The target is a DUF86 domain-containing protein from Cyanobacteriota.

Target sequence: MPRDLTAYLQDILDASAAIADVMRGVSIEDYRNTRSIRSSVEREFIIIGAALRRIGDLDARLFASISNSRAIVDFRNLLAHDYGAIDDDSVFGIVYSDLIVLQAEVAELLQKLTSAN

Starting nanobody, numbered sequentially along the chain: EVQLVESGGGLVQAGGFLRLSCELRGSTLGFYYQAWFRQAPGKEREFVAGMGYSTRYAEFVKGRFTISRDNAKSTVYLQMSSLKPEDTAIYFCARRNLFIKGFSEEAYDYWGRGTQVTVSS

Folding the sequences together gives this model.
Amino acid sequence: MPRDLTAYLQDILDASAAIADVMRGVSIEDYRNTRSIRSSVEREFIIIGAALRRIGDLDARLFASISNSRAIVDFRNLLAHDYGAIDDDSVFGIVYSDLIVLQAEVAELLQKLTSAN
Amino acid sequence: EVQLVESGGGLVQAGGFLRLSCELRGSTLGFYYQAWFRQAPGKEREFVAGMGYSTRYAEFVKGRFTISRDNAKSTVYLQMSSLKPEDTAIYFCARRNLFIKGFSEEAYDYWGRGTQVTVSS
Repeated sequence: MPRDLTAYLQDILDASAAIADVMRGVSIEDYRNTRSIRSSVEREFIIIGAALRRIGDLDARLFASISNSRAIVDFRNLLAHDYGAIDDDSVFGIVYSDLIVLQAEVAELLQKLTSAN
Repeated sequence: EVQLVESGGGLVQAGGFLRLSCELRGSTLGFYYQAWFRQAPGKEREFVAGMGYSTRYAEFVKGRFTISRDNAKSTVYLQMSSLKPEDTAIYFCARRNLFIKGFSEEAYDYWGRGTQVTVSS
């Protein structure tokens, strides 16, 4: 069954919440040393990147309005092709500093799309 | 399409100063790491300085060069001081995904054409 923009936006919110849950109380040292946490976060970024790519296919303007959407899609593609070492410290920093921005932007977009109907 | 455009190279005497600029067209600085590499004649391209979540400098330029950026202009700068003849090279700007480690060239997805820096003795 084809999915629409609201479904993909919801996937991003759900995956972002899963990252927040996994990372609750996790220090940088814990993150560096705990493969199960890193794998969980990486899996959720794959979901976010896939949803963002589909949003881009459906509405390029909406895709462009989501901060850093292309960088997240590119990260997902790199993970899928098993390229390079992941920069765990950068991923940790992005989760603690910038994930809230993504969540807020996507939540606002979802609210607008569902309110218009 | 993403394009990196370097400027600010030239001929300068030893001990002098230059500021290189790298404008990212078609992209923001965002979740990307921007780096400067250089290549002297007959040598391999080598990392000079990079900026993303944090900054990093190659050992040979520490203390003499400063990397900075202007997010509004999507531009990264390399302020070069105390220049030496061995700094003579083509300087390249490059971008990679911030989520991936990369000091090697393979990690970078976009490169500028380079700008020549020549330091005379």

All structures and binding outcomes here come from computational prediction rather than measurement.

Would one anticipate R95I+K101L to bind less well than the reference, meaning the best design so far?

Prediction: Yes, much weaker binding is anticipated, so both substitutions are dropped. In the binder's CDR3, K101 lies against target A85 and D87 and shares a backbone hydrogen bond with A85, while R95 has no consistent partner. With both positive charges gone, the variant cannot be placed reliably.

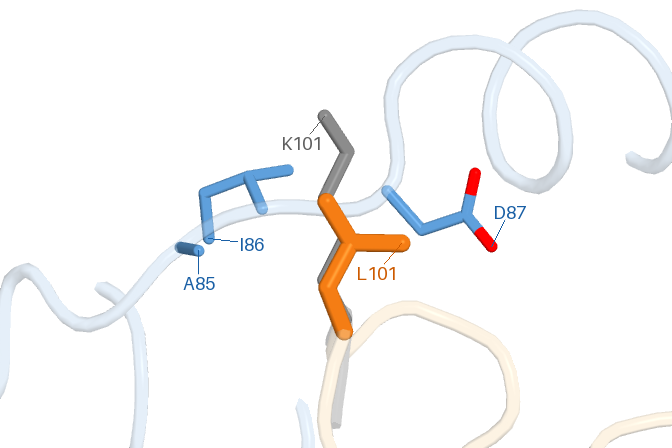
Binder K101L near target A85, I86 and D87, with the old side chain gray, the new one orange and target residues blue. Only one of the repeated predictions is pictured each time, with dashes for its possible hydrogen bonds; only those that persist from model to model count as bonds in the text.

Does R95Y alone leave the binder binding better or worse than the reference?

Prediction: Worse. The binding arrangement becomes uncertain, although binder R95 has no lasting contact to lose. The arginine may support the loop or complement nearby target D74.

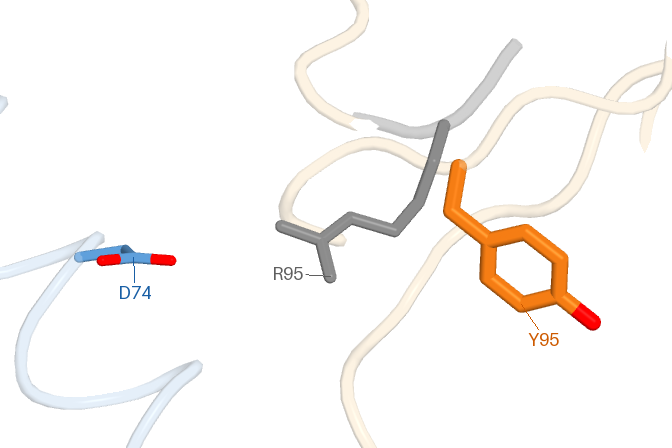
Binder R95Y near target D74.

If we make G30Q+Y32M, do we lose affinity?

Prediction: Yes, computed affinity falls sharply. In CDR1, binder G30 grazes target N68 and Y32 rests on target A71. No dependable complex emerges, and the loss of glycine's flexibility or tyrosine's ring could be responsible.

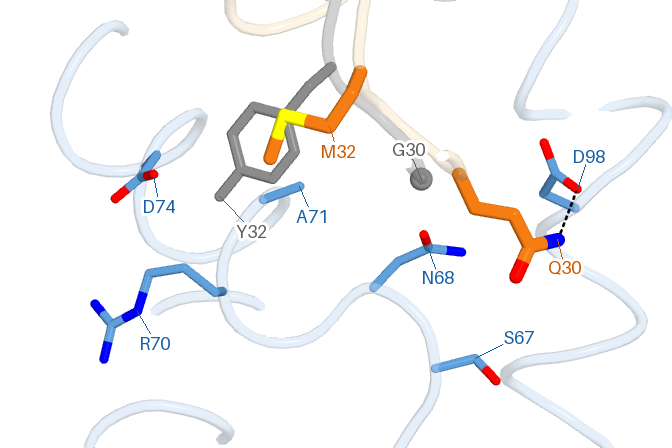
Binder G30Q+Y32M near target N68, A71 and D74.

Does R96Y make the nanobody a weaker binder?

Prediction: Yes, it is expected to be weaker. Binder R96, in CDR3, only brushes target D87, yet the tyrosine variant finds no clear placement. A positive charge near that aspartate may help even without close contact.

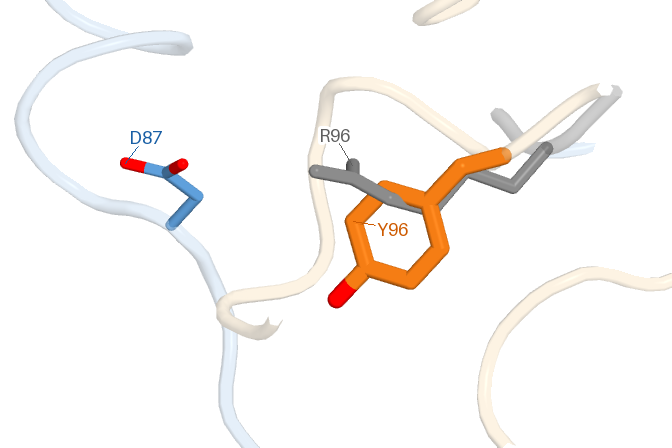
Binder R96Y near target D87.

Is L98S+D109G predicted to strengthen or weaken binding?

Prediction: It is predicted to weaken it greatly. Binder L98 sits against target S90 and I94, with a backbone hydrogen bond to S90, while binder D109 lies near the like-charged target D74. The variant's position is unresolved. Any relief of repulsion may be outweighed by shrinking leucine to a polar serine or loosening CDR3 with glycine.

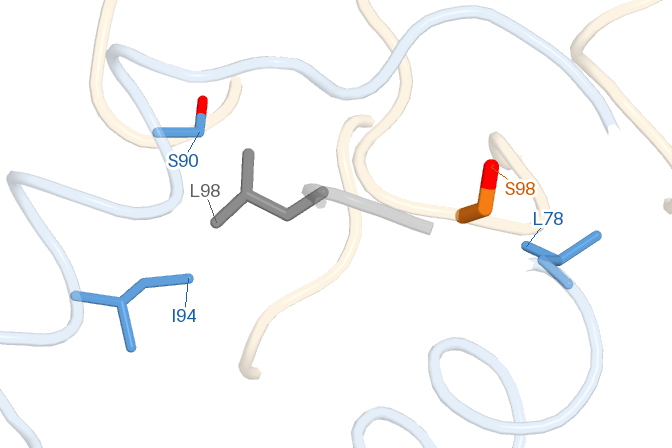
Binder L98S, laid onto the earlier design's pose, near target L78, S90 and I94.

Would one anticipate T55A to bind less well than the reference?

Prediction: Yes, weaker binding is anticipated. Binder T55, in CDR2, has no regular contact with the target, and the alanine variant has no trustworthy placement. The contacts do not explain this result.

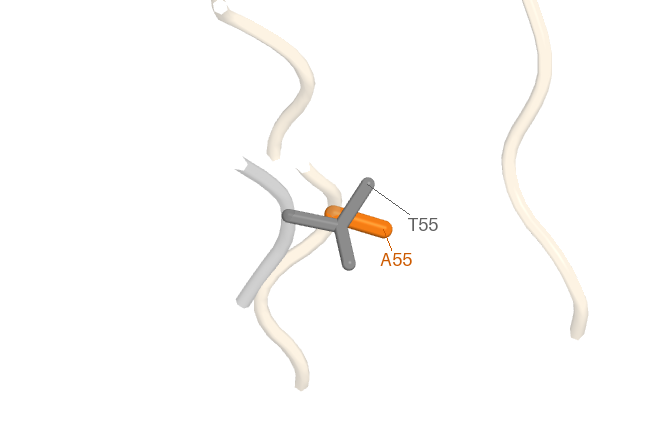
Binder T55A, laid onto the earlier design's pose, with no target residue close enough to draw.

Does F31L+Y32D leave binding better or worse?

Prediction: Far worse. Binder F31 spreads across target N68, A71, I72, I94 and D98, and its backbone hydrogen-bonds to N68; binder Y32 covers A71. Neither ring remains, and no convincing complex forms. Aspartate could be unwelcome near target D74, but its effect is not isolated.

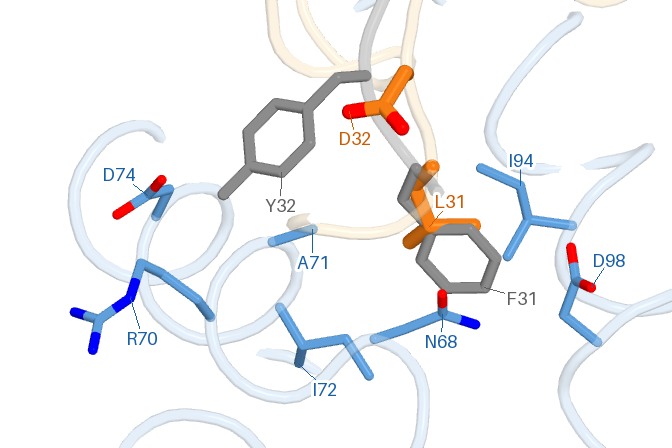
Binder F31L+Y32D near target N68, A71, D74 and I94.

If we make G30S+F31A, do we lose affinity?

Prediction: Yes, modelled affinity falls, and the binding geometry is left in doubt. Alanine probably cannot cover the target patch beneath binder F31, though serine may also restrict CDR1 where G30 skims target N68.

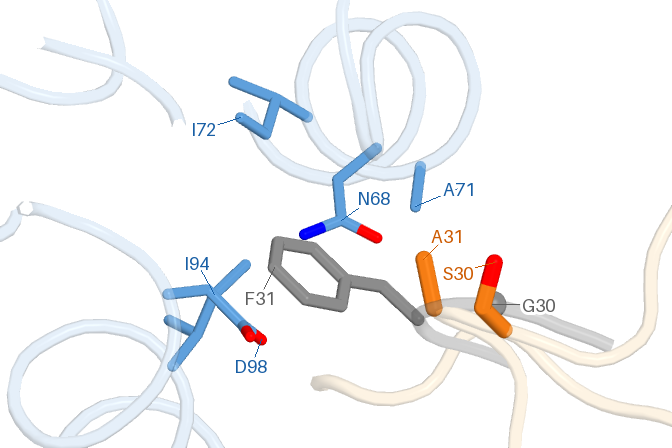
Binder G30S+F31A near target N68, A71, I72 and I94.

Does F99L make the nanobody a weaker binder?

Prediction: Yes, weaker binding is expected. Binder F99, in CDR3, nestles among target F45, I72, F75, V91 and I94 and shares a backbone hydrogen bond with D87. The leucine variant cannot be positioned with confidence, suggesting that this hydrophobic site needs a larger, aromatic side chain.

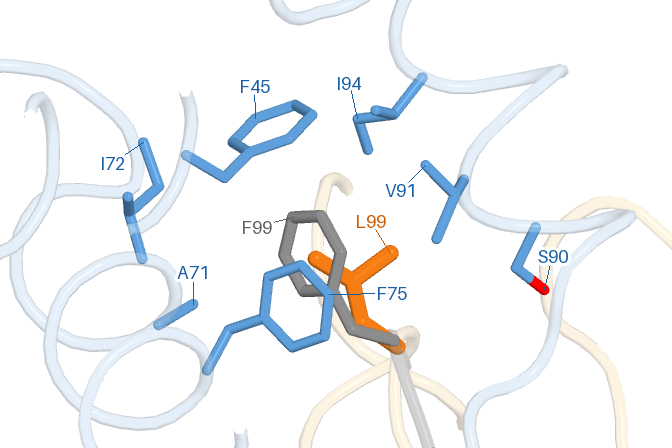
Binder F99L among target F45, I72, F75, V91 and I94.

Is Y53R+N97L predicted to strengthen or weaken binding?

Prediction: It is predicted to strengthen it, and this variant becomes the reference. In CDR2, binder R53 keeps tyrosine's contact with target G93 and adds a hydrogen bond to target S97. In CDR3, binder L97 gives up asparagine's hydrogen bond to the target A71 backbone but extends its contact from L78 alone to A71, D74, F75 and L78, a largely nonpolar helix face suited to leucine. Binder F99 gains target S90 and leaves F45 and I72. Either substitution could supply the gain.

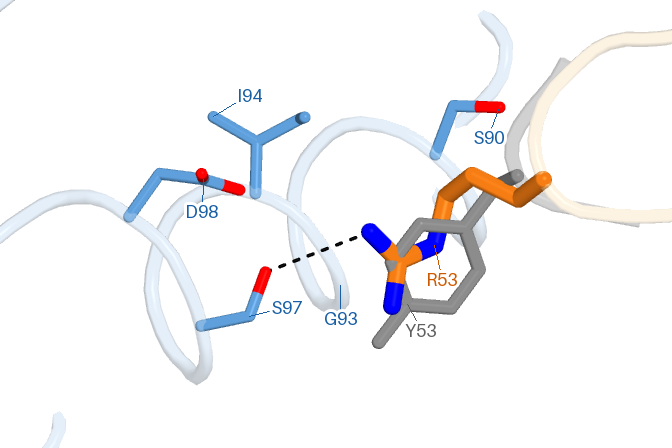
Binder Y53R near target G93, S97 and D98.

Would one anticipate R53Y+R95L to bind less well than this reference?

Prediction: Yes, far weaker binding is anticipated. In the new reference, binder R95 forms a salt bridge with target D74, which leucine cannot make. The restored binder Y53 hydrogen-bonds to the target I94 backbone in place of arginine's contacts with G93 and S97. Binder L97 also loses target L78, and new hydrogen bonds to target N68 and D74 apparently fail to compensate.

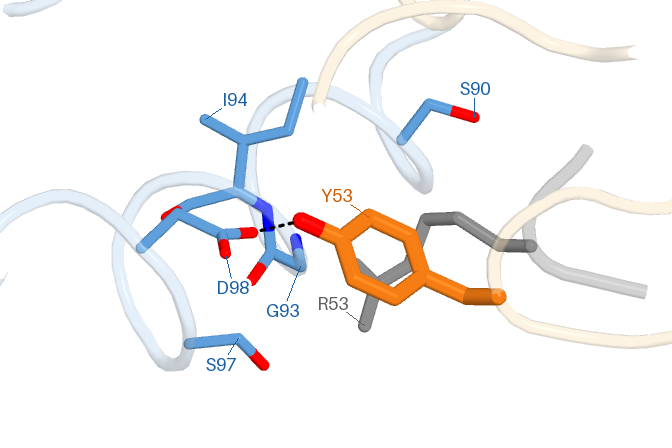
Binder R53Y near target G93, I94 and S97.

Does L98R leave binding better or worse?

Prediction: Much worse. Binder R98 retains the backbone hydrogen bond to target S90 and the contact with I94, but neither it nor binder F99 now sits snugly against S90. A long, charged side chain seems poorly suited here.

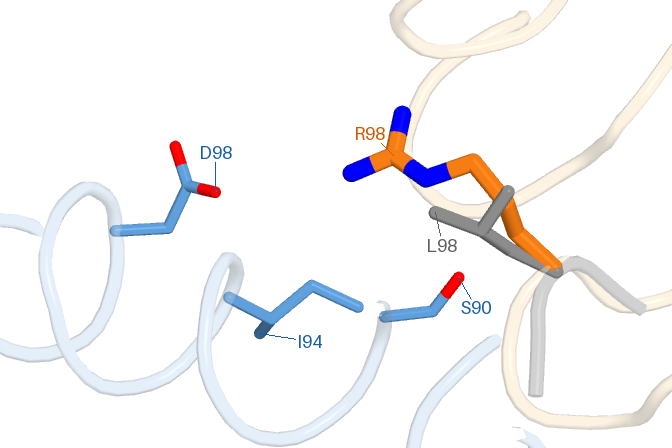
Binder L98R near target S90, I94 and D98.

If we make F31M+F99Q, do we lose affinity?

Prediction: Yes, computed affinity drops steeply. Binder M31 touches the same target residues as phenylalanine. Binder Q99 loses target S90 and places a polar amide among F75, V91 and I94. That mismatch is the likelier cause, although the two substitutions are tested together.

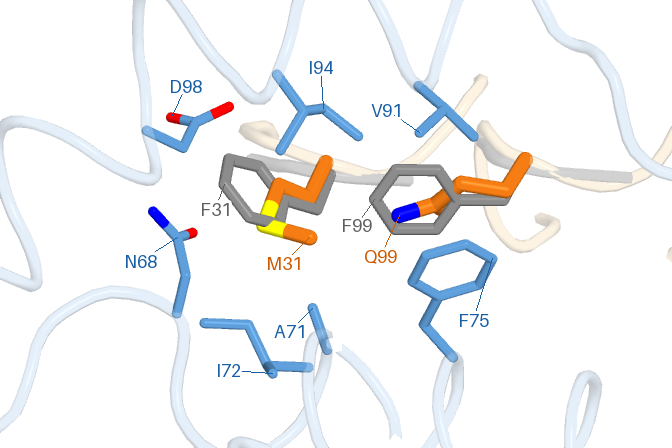
Binder F31M+F99Q near target A71, F75, V91 and I94.

Does F99L weaken binding now that the reference carries R53 and L97?

Prediction: Yes, a large loss is expected. Binder L99 still meets target F75, S90, V91 and I94 and keeps the backbone bond to D87. The unchanged partners do not explain the loss; presumably a flat ring fills the site more closely.

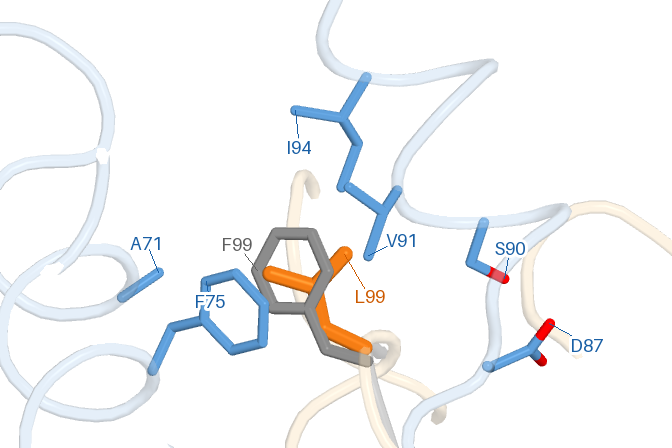
Binder F99L near target F75, S90, V91 and I94.

Is Y32M+I100R predicted to strengthen or weaken binding?

Prediction: Neither; predicted binding stays about the same, and the reference stands. Binder Y32 now hydrogen-bonds to target D74 and the A71 backbone, whereas methionine merely skims A71. In CDR3, binder R100 keeps isoleucine's contact with target L78, reaches A85 and forms a salt bridge with D82. These gains and losses may cancel.

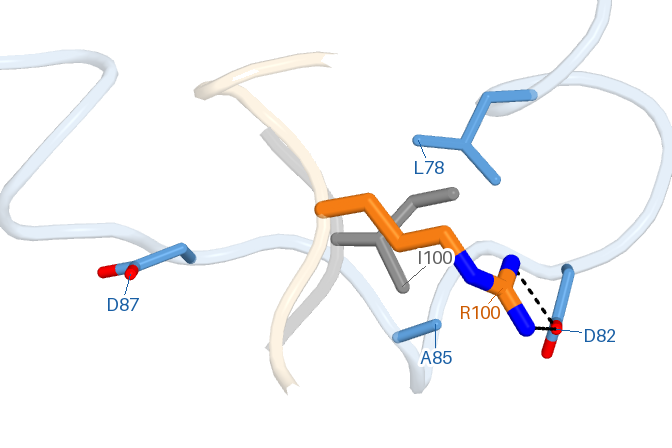
Binder I100R near target L78, D82 and A85.

Would one anticipate L97T+F99V to bind less well than the reference?

Prediction: Yes, much weaker binding is anticipated, with no reliable placement. Binder L97 and F99 both lean on target F75 and together span L78, V91 and I94. Two shorter side chains probably leave this hydrophobic surface underfilled.

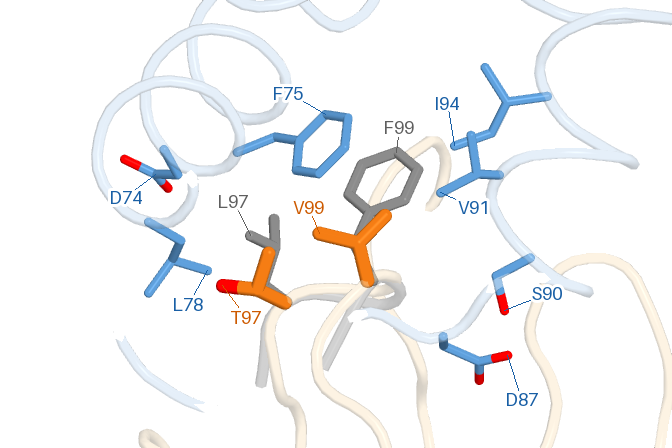
Binder L97T+F99V near target F75, L78, V91 and I94.

Does L98I leave binding better or worse?

Prediction: Better, and it is carried into the reference. Binder I98 keeps the backbone hydrogen bond to target S90 but loses leucine's close fit against S90 and I94, so the contacts do not explain the gain. Isoleucine's branching near the backbone may steady CDR3.

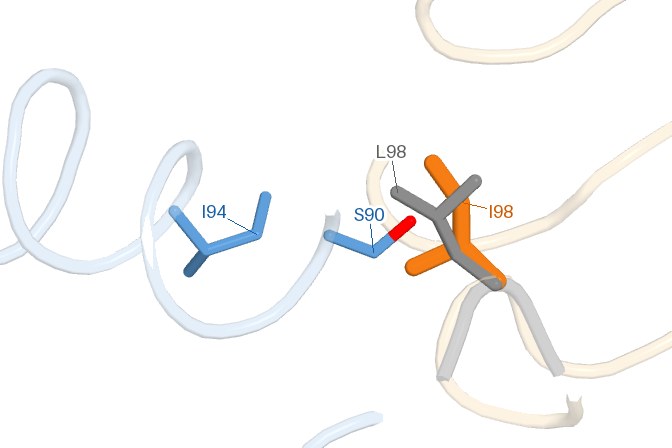
Binder L98I near target S90 and I94.

If we make F31L+F103N, do we lose affinity?

Prediction: No, we gain computed affinity, and both substitutions are kept. Binder L31 holds target N68, A71 and D98 while releasing I72 and I94. Binder position 103, in CDR3, has no persistent target contact with either residue. Binder R53 trades its hydrogen bond with target S97 for a salt bridge with target D98. That pairing may help, but neither substitution can be credited alone.

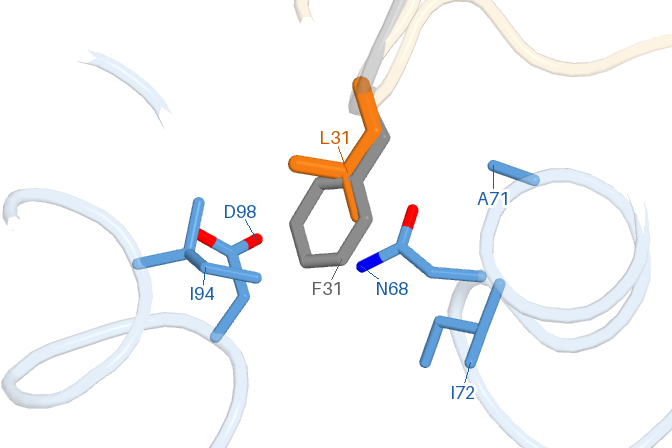
Binder F31L near target N68, A71, I72, I94 and D98.

The best design overall carries F31L+Y53R+N97L+L98I+F103N. It has a confidently modelled interface and is predicted to bind far better than the starting nanobody.

Final sequence: EVQLVESGGGLVQAGGFLRLSCELRGSTLGLYYQAWFRQAPGKEREFVAGMGRSTRYAEFVKGRFTISRDNAKSTVYLQMSSLKPEDTAIYFCARRLIFIKGNSEEAYDYWGRGTQVTVSS

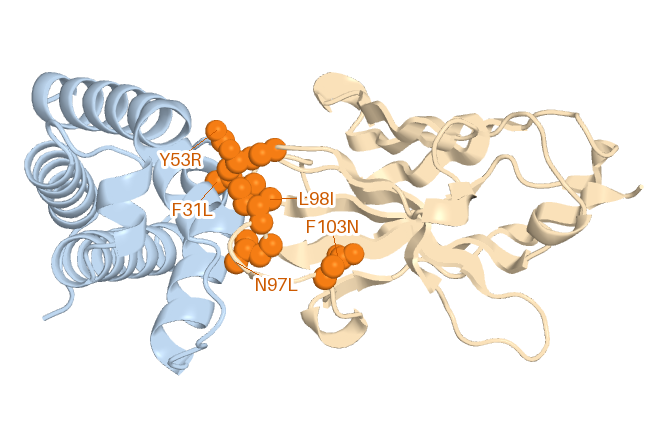
The final complex, with the target pale blue, the binder pale orange and side chains that differ from the start as orange spheres.

The predictions favor a hydrophobic CDR3 core against the target helices carrying F75, L78, V91 and I94. The clearest preference is phenylalanine at binder position 99, flanked by leucine at 97 and isoleucine at 98. Backbone hydrogen bonds link binder I98, F99 and K101 to target S90, D87 and A85, respectively.

Around this core, the favored design pairs binder R95 with target D74 and binder R53 with target D98. Binder Y32 hydrogen-bonds to target A71 and D74, and leucine suffices at binder position 31. Binder position 100 covers target L78 with isoleucine, though arginine is tolerated alongside Y32M.

The predictions argue against smaller or polar residues at binder position 99, arginine at 98, and giving up R95. They also favor keeping binder R96 and T55, even though neither makes much contact with the target.